Nanobody mutations against antitoxin YezG

The target is antitoxin YezG from Jeotgalicoccus.

Target sequence: MGLFDFLKPEEDNNEADDKTQESYSELSTGLDDFPNPSWGQVESAVRDVIEAEDSFATLGFYNRNLEVDSLQCIKFENGYTIEALPARKSEEFGKIYHLDGLSYEETIKYFEEFYETQEISGYKNFSEDSL

Starting nanobody, numbered sequentially along its chain: QVQLQESGGGLVQPGGSLRLSCAASGFTFSGYDMYWVRQAPEKGLEWVSTIKRFSGRKYYKDSVKGRFTVSRDNAKNTLYLQMNSLKPEDAAQYYCARHNYSRGGFFYRGQGTQVTVSS

Backbone model:
């Protein structure tokens, strides 16, 4: 019953078929997912992050053969944490590279770099955790 | 407290089927993307499947496409993985996982359930 209620309006073929060409981007927040986000949407999402359990912004670029395909920010009392997440197909999948205690200005610079270049400078030097 | 409990593993022959379940509690299940991941002995963690929280879109590792189907029942706080046409290379400990949007880079995962495929 519940499964039918959630899955019926969607096609069972919503699978990402990565047979060569469907790269895409997505911004996820506590409230919604935004396909192909504009920079303004990303900037607003990062600015709106507060210290709360369901508050975050995650920007991803998928099916582009990136080593790191998403960047997330969350907020703690001491500042922002960003997380560089290795791609699902990477041998590093399950690792989480993070940098803590950032100002908003430092955080937004990482998001702008990732948005514009799909790179996160220096992420291998961040602190490392695992799934 | 976030809790995830996997079940449904077991021993099957090549070509057989299993259905895994993951019972979730301690969080609003419908608000989270959910993942199946697996780990074979002496191998790294491997992503298997994702199901998105709002759209319900499903994504699969290439080697399982067409054989595995992820689904969720938000009313029962349960994630499922239907595994058909199982191969020896599918043998692993299987975990459901929830993305941790609020705790600085950790996924929550359960203790896992073992899938064994024997000739």
């Amino acid at each position: 019953m519940g499964l039918f209620d959630f899955l019926k309006p969607e096609e069972d073929n919503n699978e990402a078929d990565d047979k060569t060409q469907e790269s895409y981007s997505e911004l996820s927040t506590g409230l919604d997912d935004f396909p192909n986000p504009s920079w303004g949407q990303v900037e607003s999402a990062v600015r709106d992050v507060i210290e709360a359990e369901d508050s975050f912004a995650t920007l991803g670029f998928y099916n582009r053969n990136l080593e790191v395909d998403s960047l997330q920010c969350i907020k703690f009392e001491n500042g922002y944490t960003i997380e560089a997440l290795p791609a699902r197909k990477s041998e590093e999948f399950g690792k989480i590279y993070h940098l803590d205690g950032l100002s908003y200005e430092e955080t937004i610079k990482y998001f702008e770099e990732f948005y514009e270049t799909q790179e996160i400078s220096g992420y291998k030097n961040f602190s490392e955790d695992s799934l | 407290q976030v809790q995830l409990q996997e079940s449904g593993g077991g021993l099957v022959q090549p070509g057989g089927s299993l259905r895994l379940s993951c019972a979730a509690s301690g969080f609003t299940f419908s608000g989270y993307d959910m993942y199946w991941v697996r780990q074979a002995p002496e191998k790294g963690l491997e992503w298997v499947s994702t199901i998105k929280r709002f759209s319900g879109r499903k994504y699969y590792k290439d080697s399982v496409k067409g054989r595995f189907t992820v689904s969720r029942d938000n009313a029962k706080n349960t994630l499922y993985l239907q595994m058909n046409s199982l191969k020896p290379e599918d043998a692993a400990q299987y975990y459901c996982a929830r993305h941790n949007y609020s705790r600085g880079g950790f996924f929550y995962r359960g203790q896992g359930t073992q899938v064994t495929v024997s000739s």

All structures and binding effects here are computed predictions, not measurements.

The first design changes glycine 31 to arginine, histidine 99 to leucine and glycine 104 to proline. The prediction is much weaker binding. Originally, Gly31 in CDR1 has no steady partner, while in CDR3 His99 grazes target Gln72 and Leu85, and Gly104 grazes target Ile74, Phe76 and Glu83. The mutant cannot be placed reliably, so its contacts offer no explanation. The starting nanobody remains the baseline.

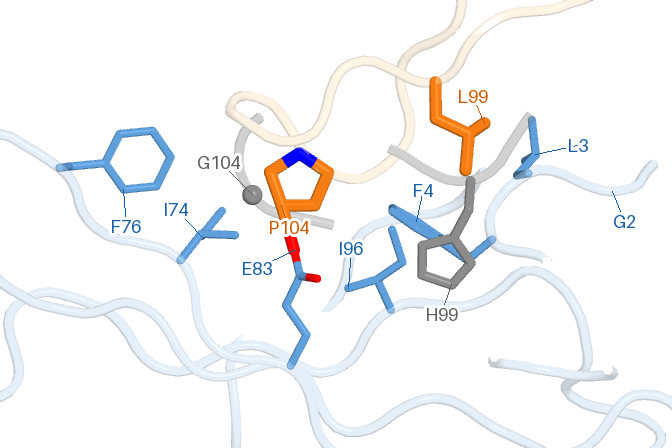
Glycine 104 to proline and histidine 99 to leucine, with old side chains gray, new ones orange and target residues, including Ile74, Phe76 and Glu83, blue. In every panel, a dashed line is a polar contact in that particular model; only those that persist from model to model count as bonds in the text.

Mutating tyrosine 35 to lysine, arginine 57 to phenylalanine and glycine 105 to isoleucine probably impairs modeled binding severely. In the baseline, Tyr35 has no steady contact, Arg57 in CDR2 rests on target Asn14, and the Gly105 backbone hydrogen-bonds to target Glu83. A side chain at 105 might disturb that bond, but no dependable complex emerges to show it.

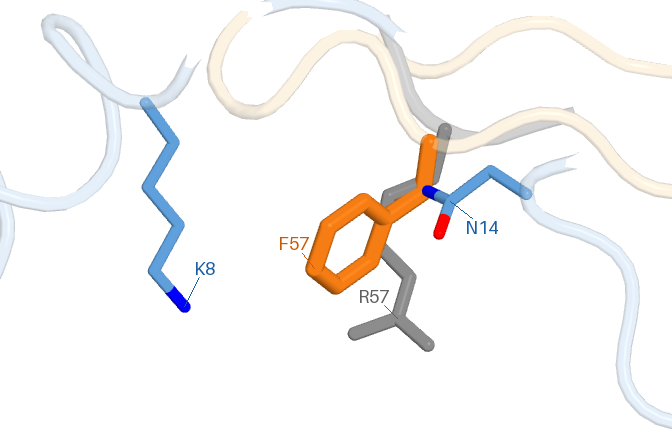
Arginine 57 to phenylalanine, with target Lys8 and Asn14.

Changing arginine 57 to isoleucine, asparagine 100 to serine and glycine 104 to proline is expected to weaken binding. Position 57 trades target Asn14 for Lys19, Ser100 makes only glancing contact, and Pro104 lies against target Phe76 and Thr81. The binder shifts, however, losing the salt bridge from its Lys58 to target Asp12 and the contact from its Ser102 to target Glu53. These losses may outweigh the new packing.

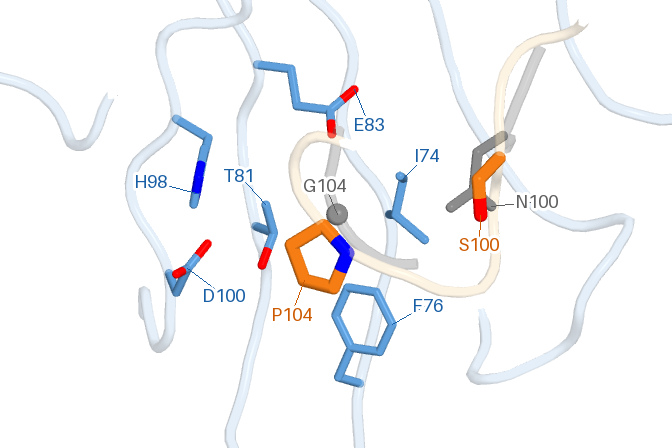
Glycine 104 to proline and asparagine 100 to serine, with target Ile74, Phe76 and Thr81.

The binder is changed by lysine 52 to asparagine, glycine 56 to asparagine and tyrosine 101 to tryptophan. What follows is a large predicted impairment, with no reliable placement. Baseline Lys52 bridges to target Glu26 and Asp33, Gly56 skims target Glu10, and Tyr101 meets target Phe56. Neutral asparagine cannot form those salt bridges, which is one possible cause.

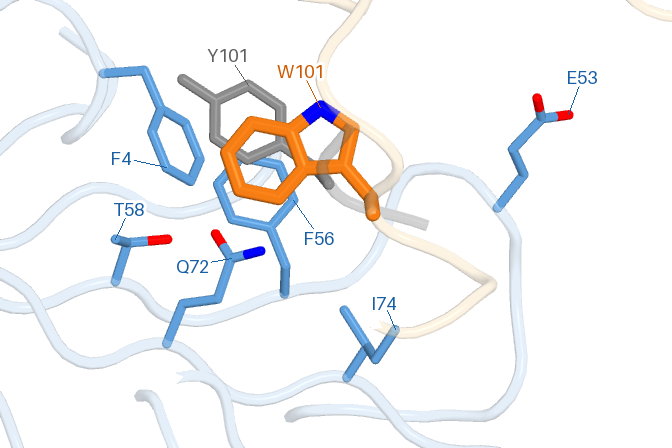
Tyrosine 101 to tryptophan, with target Phe56, Gln72 and Ile74.

For histidine 99 to arginine, glycine 104 to proline and phenylalanine 107 to tyrosine, the prediction is essentially unchanged binding. Two marginal contacts become firmer: Arg99 pairs with target Glu83, and Pro104 sits on target Phe76. Tyr107 keeps target Leu131 and adds Ile96. The contacts do not explain why these gains bring no benefit, and the baseline stands.

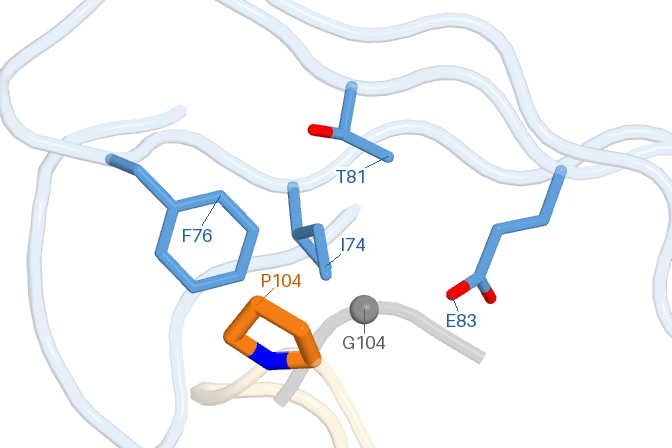
Glycine 104 to proline, with target Ile74, Phe76, Thr81 and Glu83.

Mutating arginine 53 to glutamine, glycine 56 to proline and glycine 105 to aspartate probably weakens modeled binding greatly, and leaves the binder's position uncertain. Baseline Arg53 hydrogen-bonds to the target backbone at Thr29 and Asp32 and forms a salt bridge with target Asp33. Removing its charge while adding an acid near target Glu83 plausibly suits this acidic surface poorly.

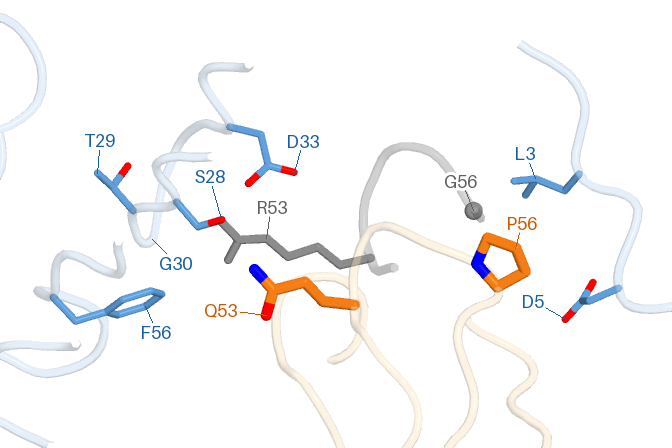
Arginine 53 to glutamine and glycine 56 to proline, with target Thr29, Gly30 and Asp33.

Changing arginine 57 to glutamate, asparagine 100 to serine and glycine 104 to proline is expected to reduce binding sharply. The binder shifts, and Pro104 meets target Phe76 and His98, but position 57 loses target Asn14 and binder Lys58 loses target Asp12. Glutamate may be unwelcome beside this acid-rich stretch of the target.

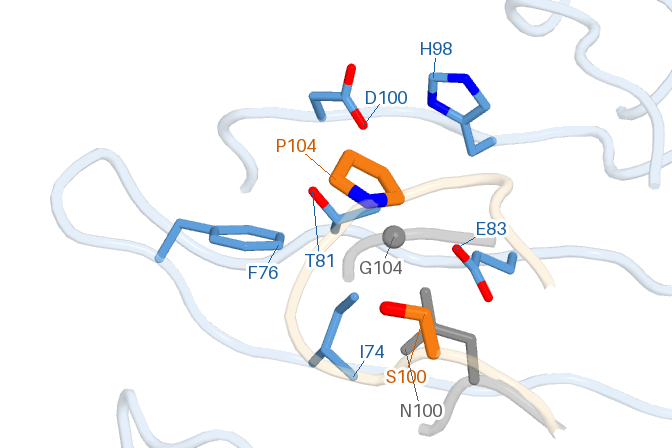
Glycine 104 to proline and asparagine 100 to serine, with target Phe76, Thr81 and His98.

The next design takes glycine 104 to proline and phenylalanine 107 to tryptophan. Stronger predicted binding follows. As the binder resettles, the proline ring contacts target Phe76, Thr81, His98 and Asp100. Where Phe107 leaned on target Leu131, Trp107 also covers Phe93 and Ile96 and hydrogen-bonds to the target's Gly94 backbone. An indole offers both a broad nonpolar face and a hydrogen-bond donor, which appears to suit this patch. Both mutations enter the baseline.

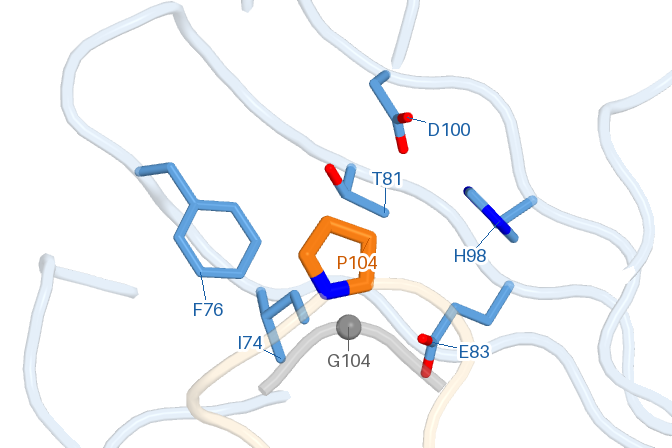
Glycine 104 to proline, with target Phe76, Thr81, His98 and Asp100.

For glycine 31 to arginine, lysine 58 to glutamine and asparagine 100 to serine, the prediction is enhanced binding. Arg31 hydrogen-bonds to the backbone of target Gly30, where glycine had no steady contact. Position 58 gives up a now faint contact with target Asp12, and Ser100 brushes target Gln72. Elsewhere, binder Val37 and His99 settle against target Leu131 and Leu85, respectively. The credit cannot be divided, and all three mutations carry forward.

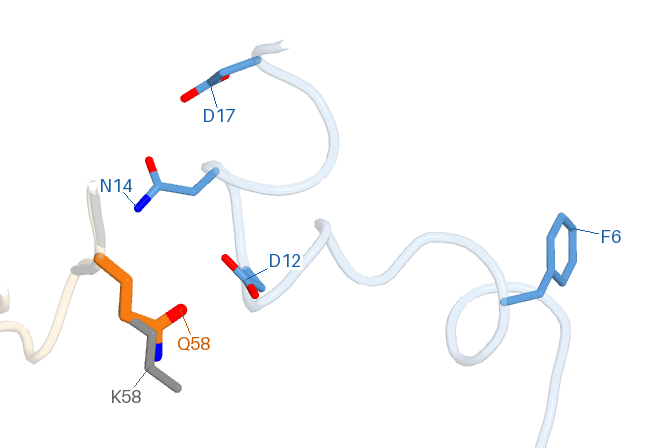
Lysine 58 to glutamine, with target Asp12, Asn14 and Asp17.

Mutating threonine 50 to glutamine, phenylalanine 54 to valine and tyrosine 101 to methionine probably impairs modeled binding. Gln50 turns a slight contact with target Arg88 into a hydrogen bond, and Met101 retains target Phe56, Gln72 and Ile74 while adding Glu53. The smaller Val54 keeps target Asp32 but loses Leu31. Giving up two aromatic rings may cost more than the new contacts return.

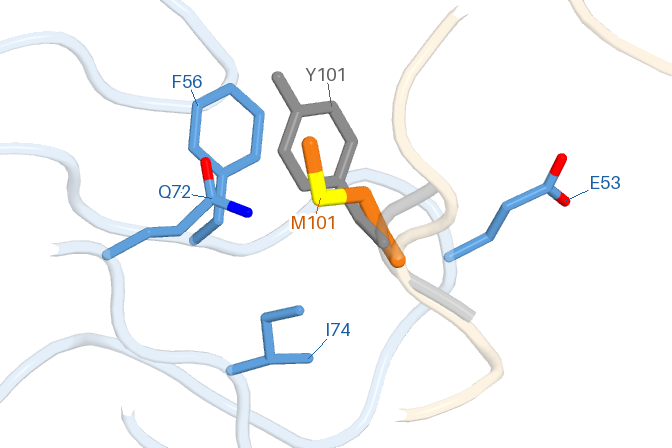
Tyrosine 101 to methionine, with target Glu53, Phe56, Gln72 and Ile74.

Changing arginine 57 to phenylalanine, serine 100 to histidine and glycine 105 to serine is expected to weaken binding greatly. Phe57 finds no steady partner, and His100, like serine, only skims target Gln72. Two hydrogen bonds disappear, from position 105 to target Glu83 and from binder Trp107 to target Gly94. Glycine may permit a CDR3 shape that supports both.

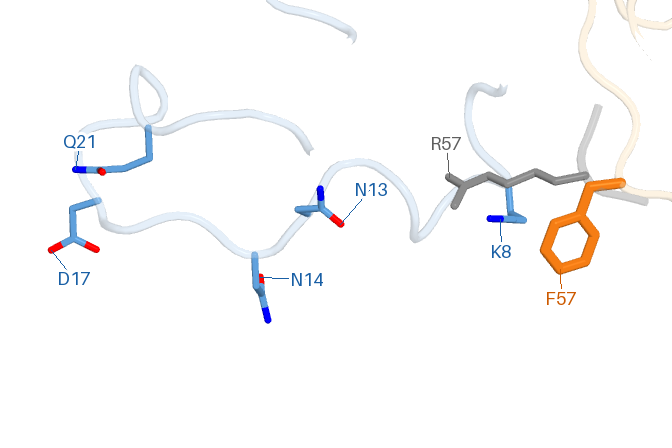
Arginine 57 to phenylalanine, with target Asn14, Asp17 and Gln21.

The binder is changed by tyrosine 32 to asparagine, aspartate 33 to glutamate and arginine 57 to isoleucine. What follows is a predicted enhancement. Neither new CDR1 residue holds a steady contact, but Ile57 makes a nonpolar match with target Ala16, where arginine merely grazed Asp17. Binder Tyr35 gains target Phe93, while binder Lys52 loses its bridge to target Asp33. The added packing may explain the gain, and all three mutations join the baseline.

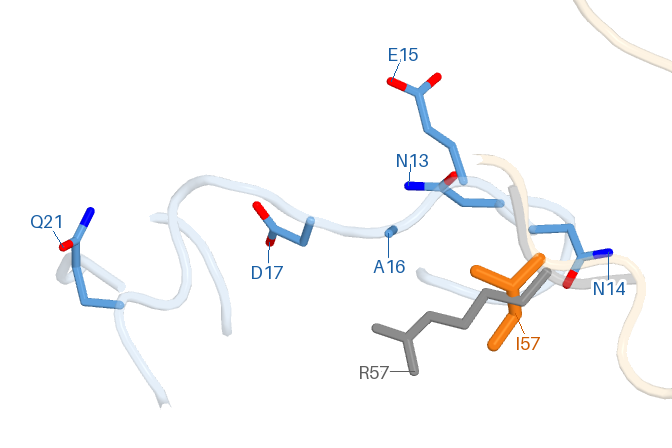
Arginine 57 to isoleucine, with target Asn14, Ala16 and Asp17.

For phenylalanine 54 to methionine, isoleucine 57 to threonine and tryptophan 107 to valine, the prediction is much weaker binding. The binder shifts, and both CDR2 positions lose their partners. Val107 keeps target Leu131 but no longer reaches Phe93, Gly94 or Ile96. New hydrogen bonds from binder His99 to target Gln72 and Glu83 apparently cannot replace the lost packing.

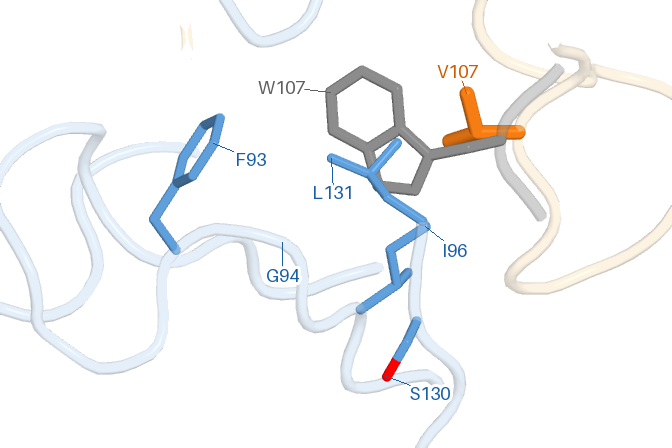
Tryptophan 107 to valine, with target Phe93, Gly94, Ile96 and Leu131.

Mutating isoleucine 57 to glutamine, histidine 99 to serine and serine 102 to tyrosine probably causes a large drop in modeled binding. Tyr102 meets target Glu53 more fully than serine did, but positions 57 and 99 release target Ala16 and Leu85. The binder moves, and its Tyr35 and Trp107 leave target Phe93, suggesting that the damage spreads beyond the mutated sites.

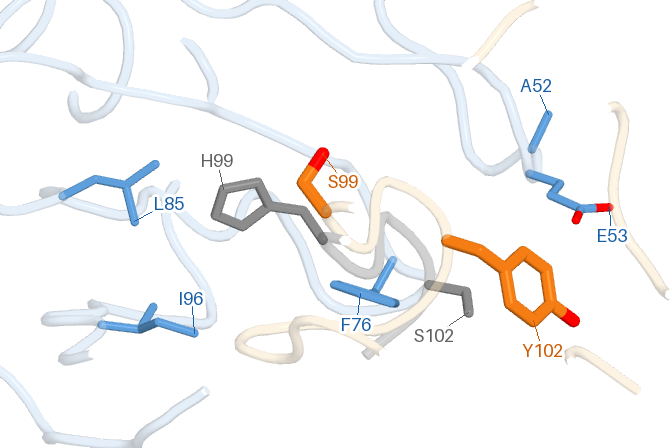
Serine 102 to tyrosine and histidine 99 to serine, with target Glu53, Phe76 and Leu85.

Changing histidine 99 to alanine, arginine 103 to glutamine and tryptophan 107 to serine is expected to weaken binding severely. Position 103 is marginal before and after. Ala99 loses target Leu85, and Ser107 keeps only target Leu131, forfeiting the bond to Gly94. These short side chains seem unable to cover the nonpolar surface.

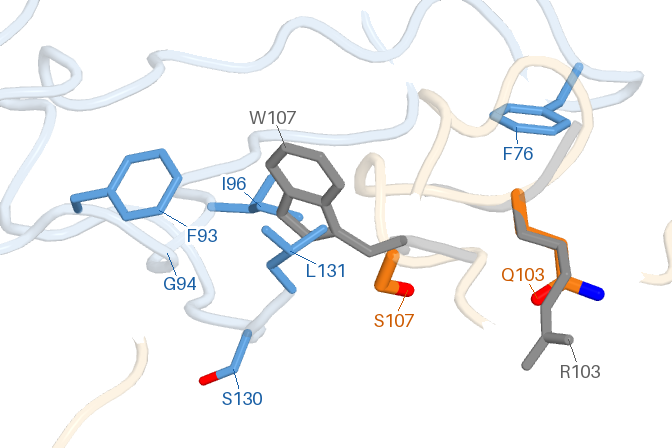
Tryptophan 107 to serine and arginine 103 to glutamine, with target Phe76, Phe93, Ile96 and Leu131.

The best design carries Arg31, Asn32, Glu33, Ile57, Gln58, Ser100, Pro104 and Trp107. It has a confidently modeled interface and is predicted to bind far better than the starting nanobody.

Final sequence: QVQLQESGGGLVQPGGSLRLSCAASGFTFSRNEMYWVRQAPEKGLEWVSTIKRFSGIQYYKDSVKGRFTVSRDNAKNTLYLQMNSLKPEDAAQYYCARHSYSRPGFWYRGQGTQVTVSS

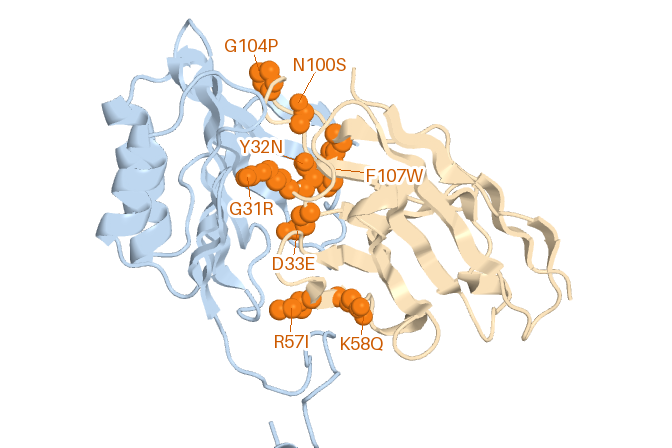
The whole final complex, with the target pale blue, the binder pale orange and side chains that differ from the start as orange spheres.

Against YezG, the predictions favor broad nonpolar cover of target Phe93, Ile96 and Leu131, supplied by tryptophan at 107 with help from binder Tyr35 and framework Val37, Leu45 and Trp47. Elsewhere in CDR3, they favor histidine at 99 against target Leu85, tyrosine at 101 against Phe56, proline at 104 against Phe76, and glycine at 105 for the backbone bond to Glu83. In CDR2, they favor positive charges at 52 and 53 facing target Glu26 and Asp33, phenylalanine at 54 against Leu31, and isoleucine at 57 against Ala16. Binder Arg31 and Gln58 add hydrogen bonds to the target backbone in the final complex.

The predictions disfavor designs that shrink 99 or 107, replace Gly105, neutralize 52 or 53, or put glutamate or phenylalanine at 57, although each of these changes is seen only alongside others. Context matters: Ile57, Ser100 and Pro104 together lower predicted binding in the starting nanobody, yet all three belong to the best design.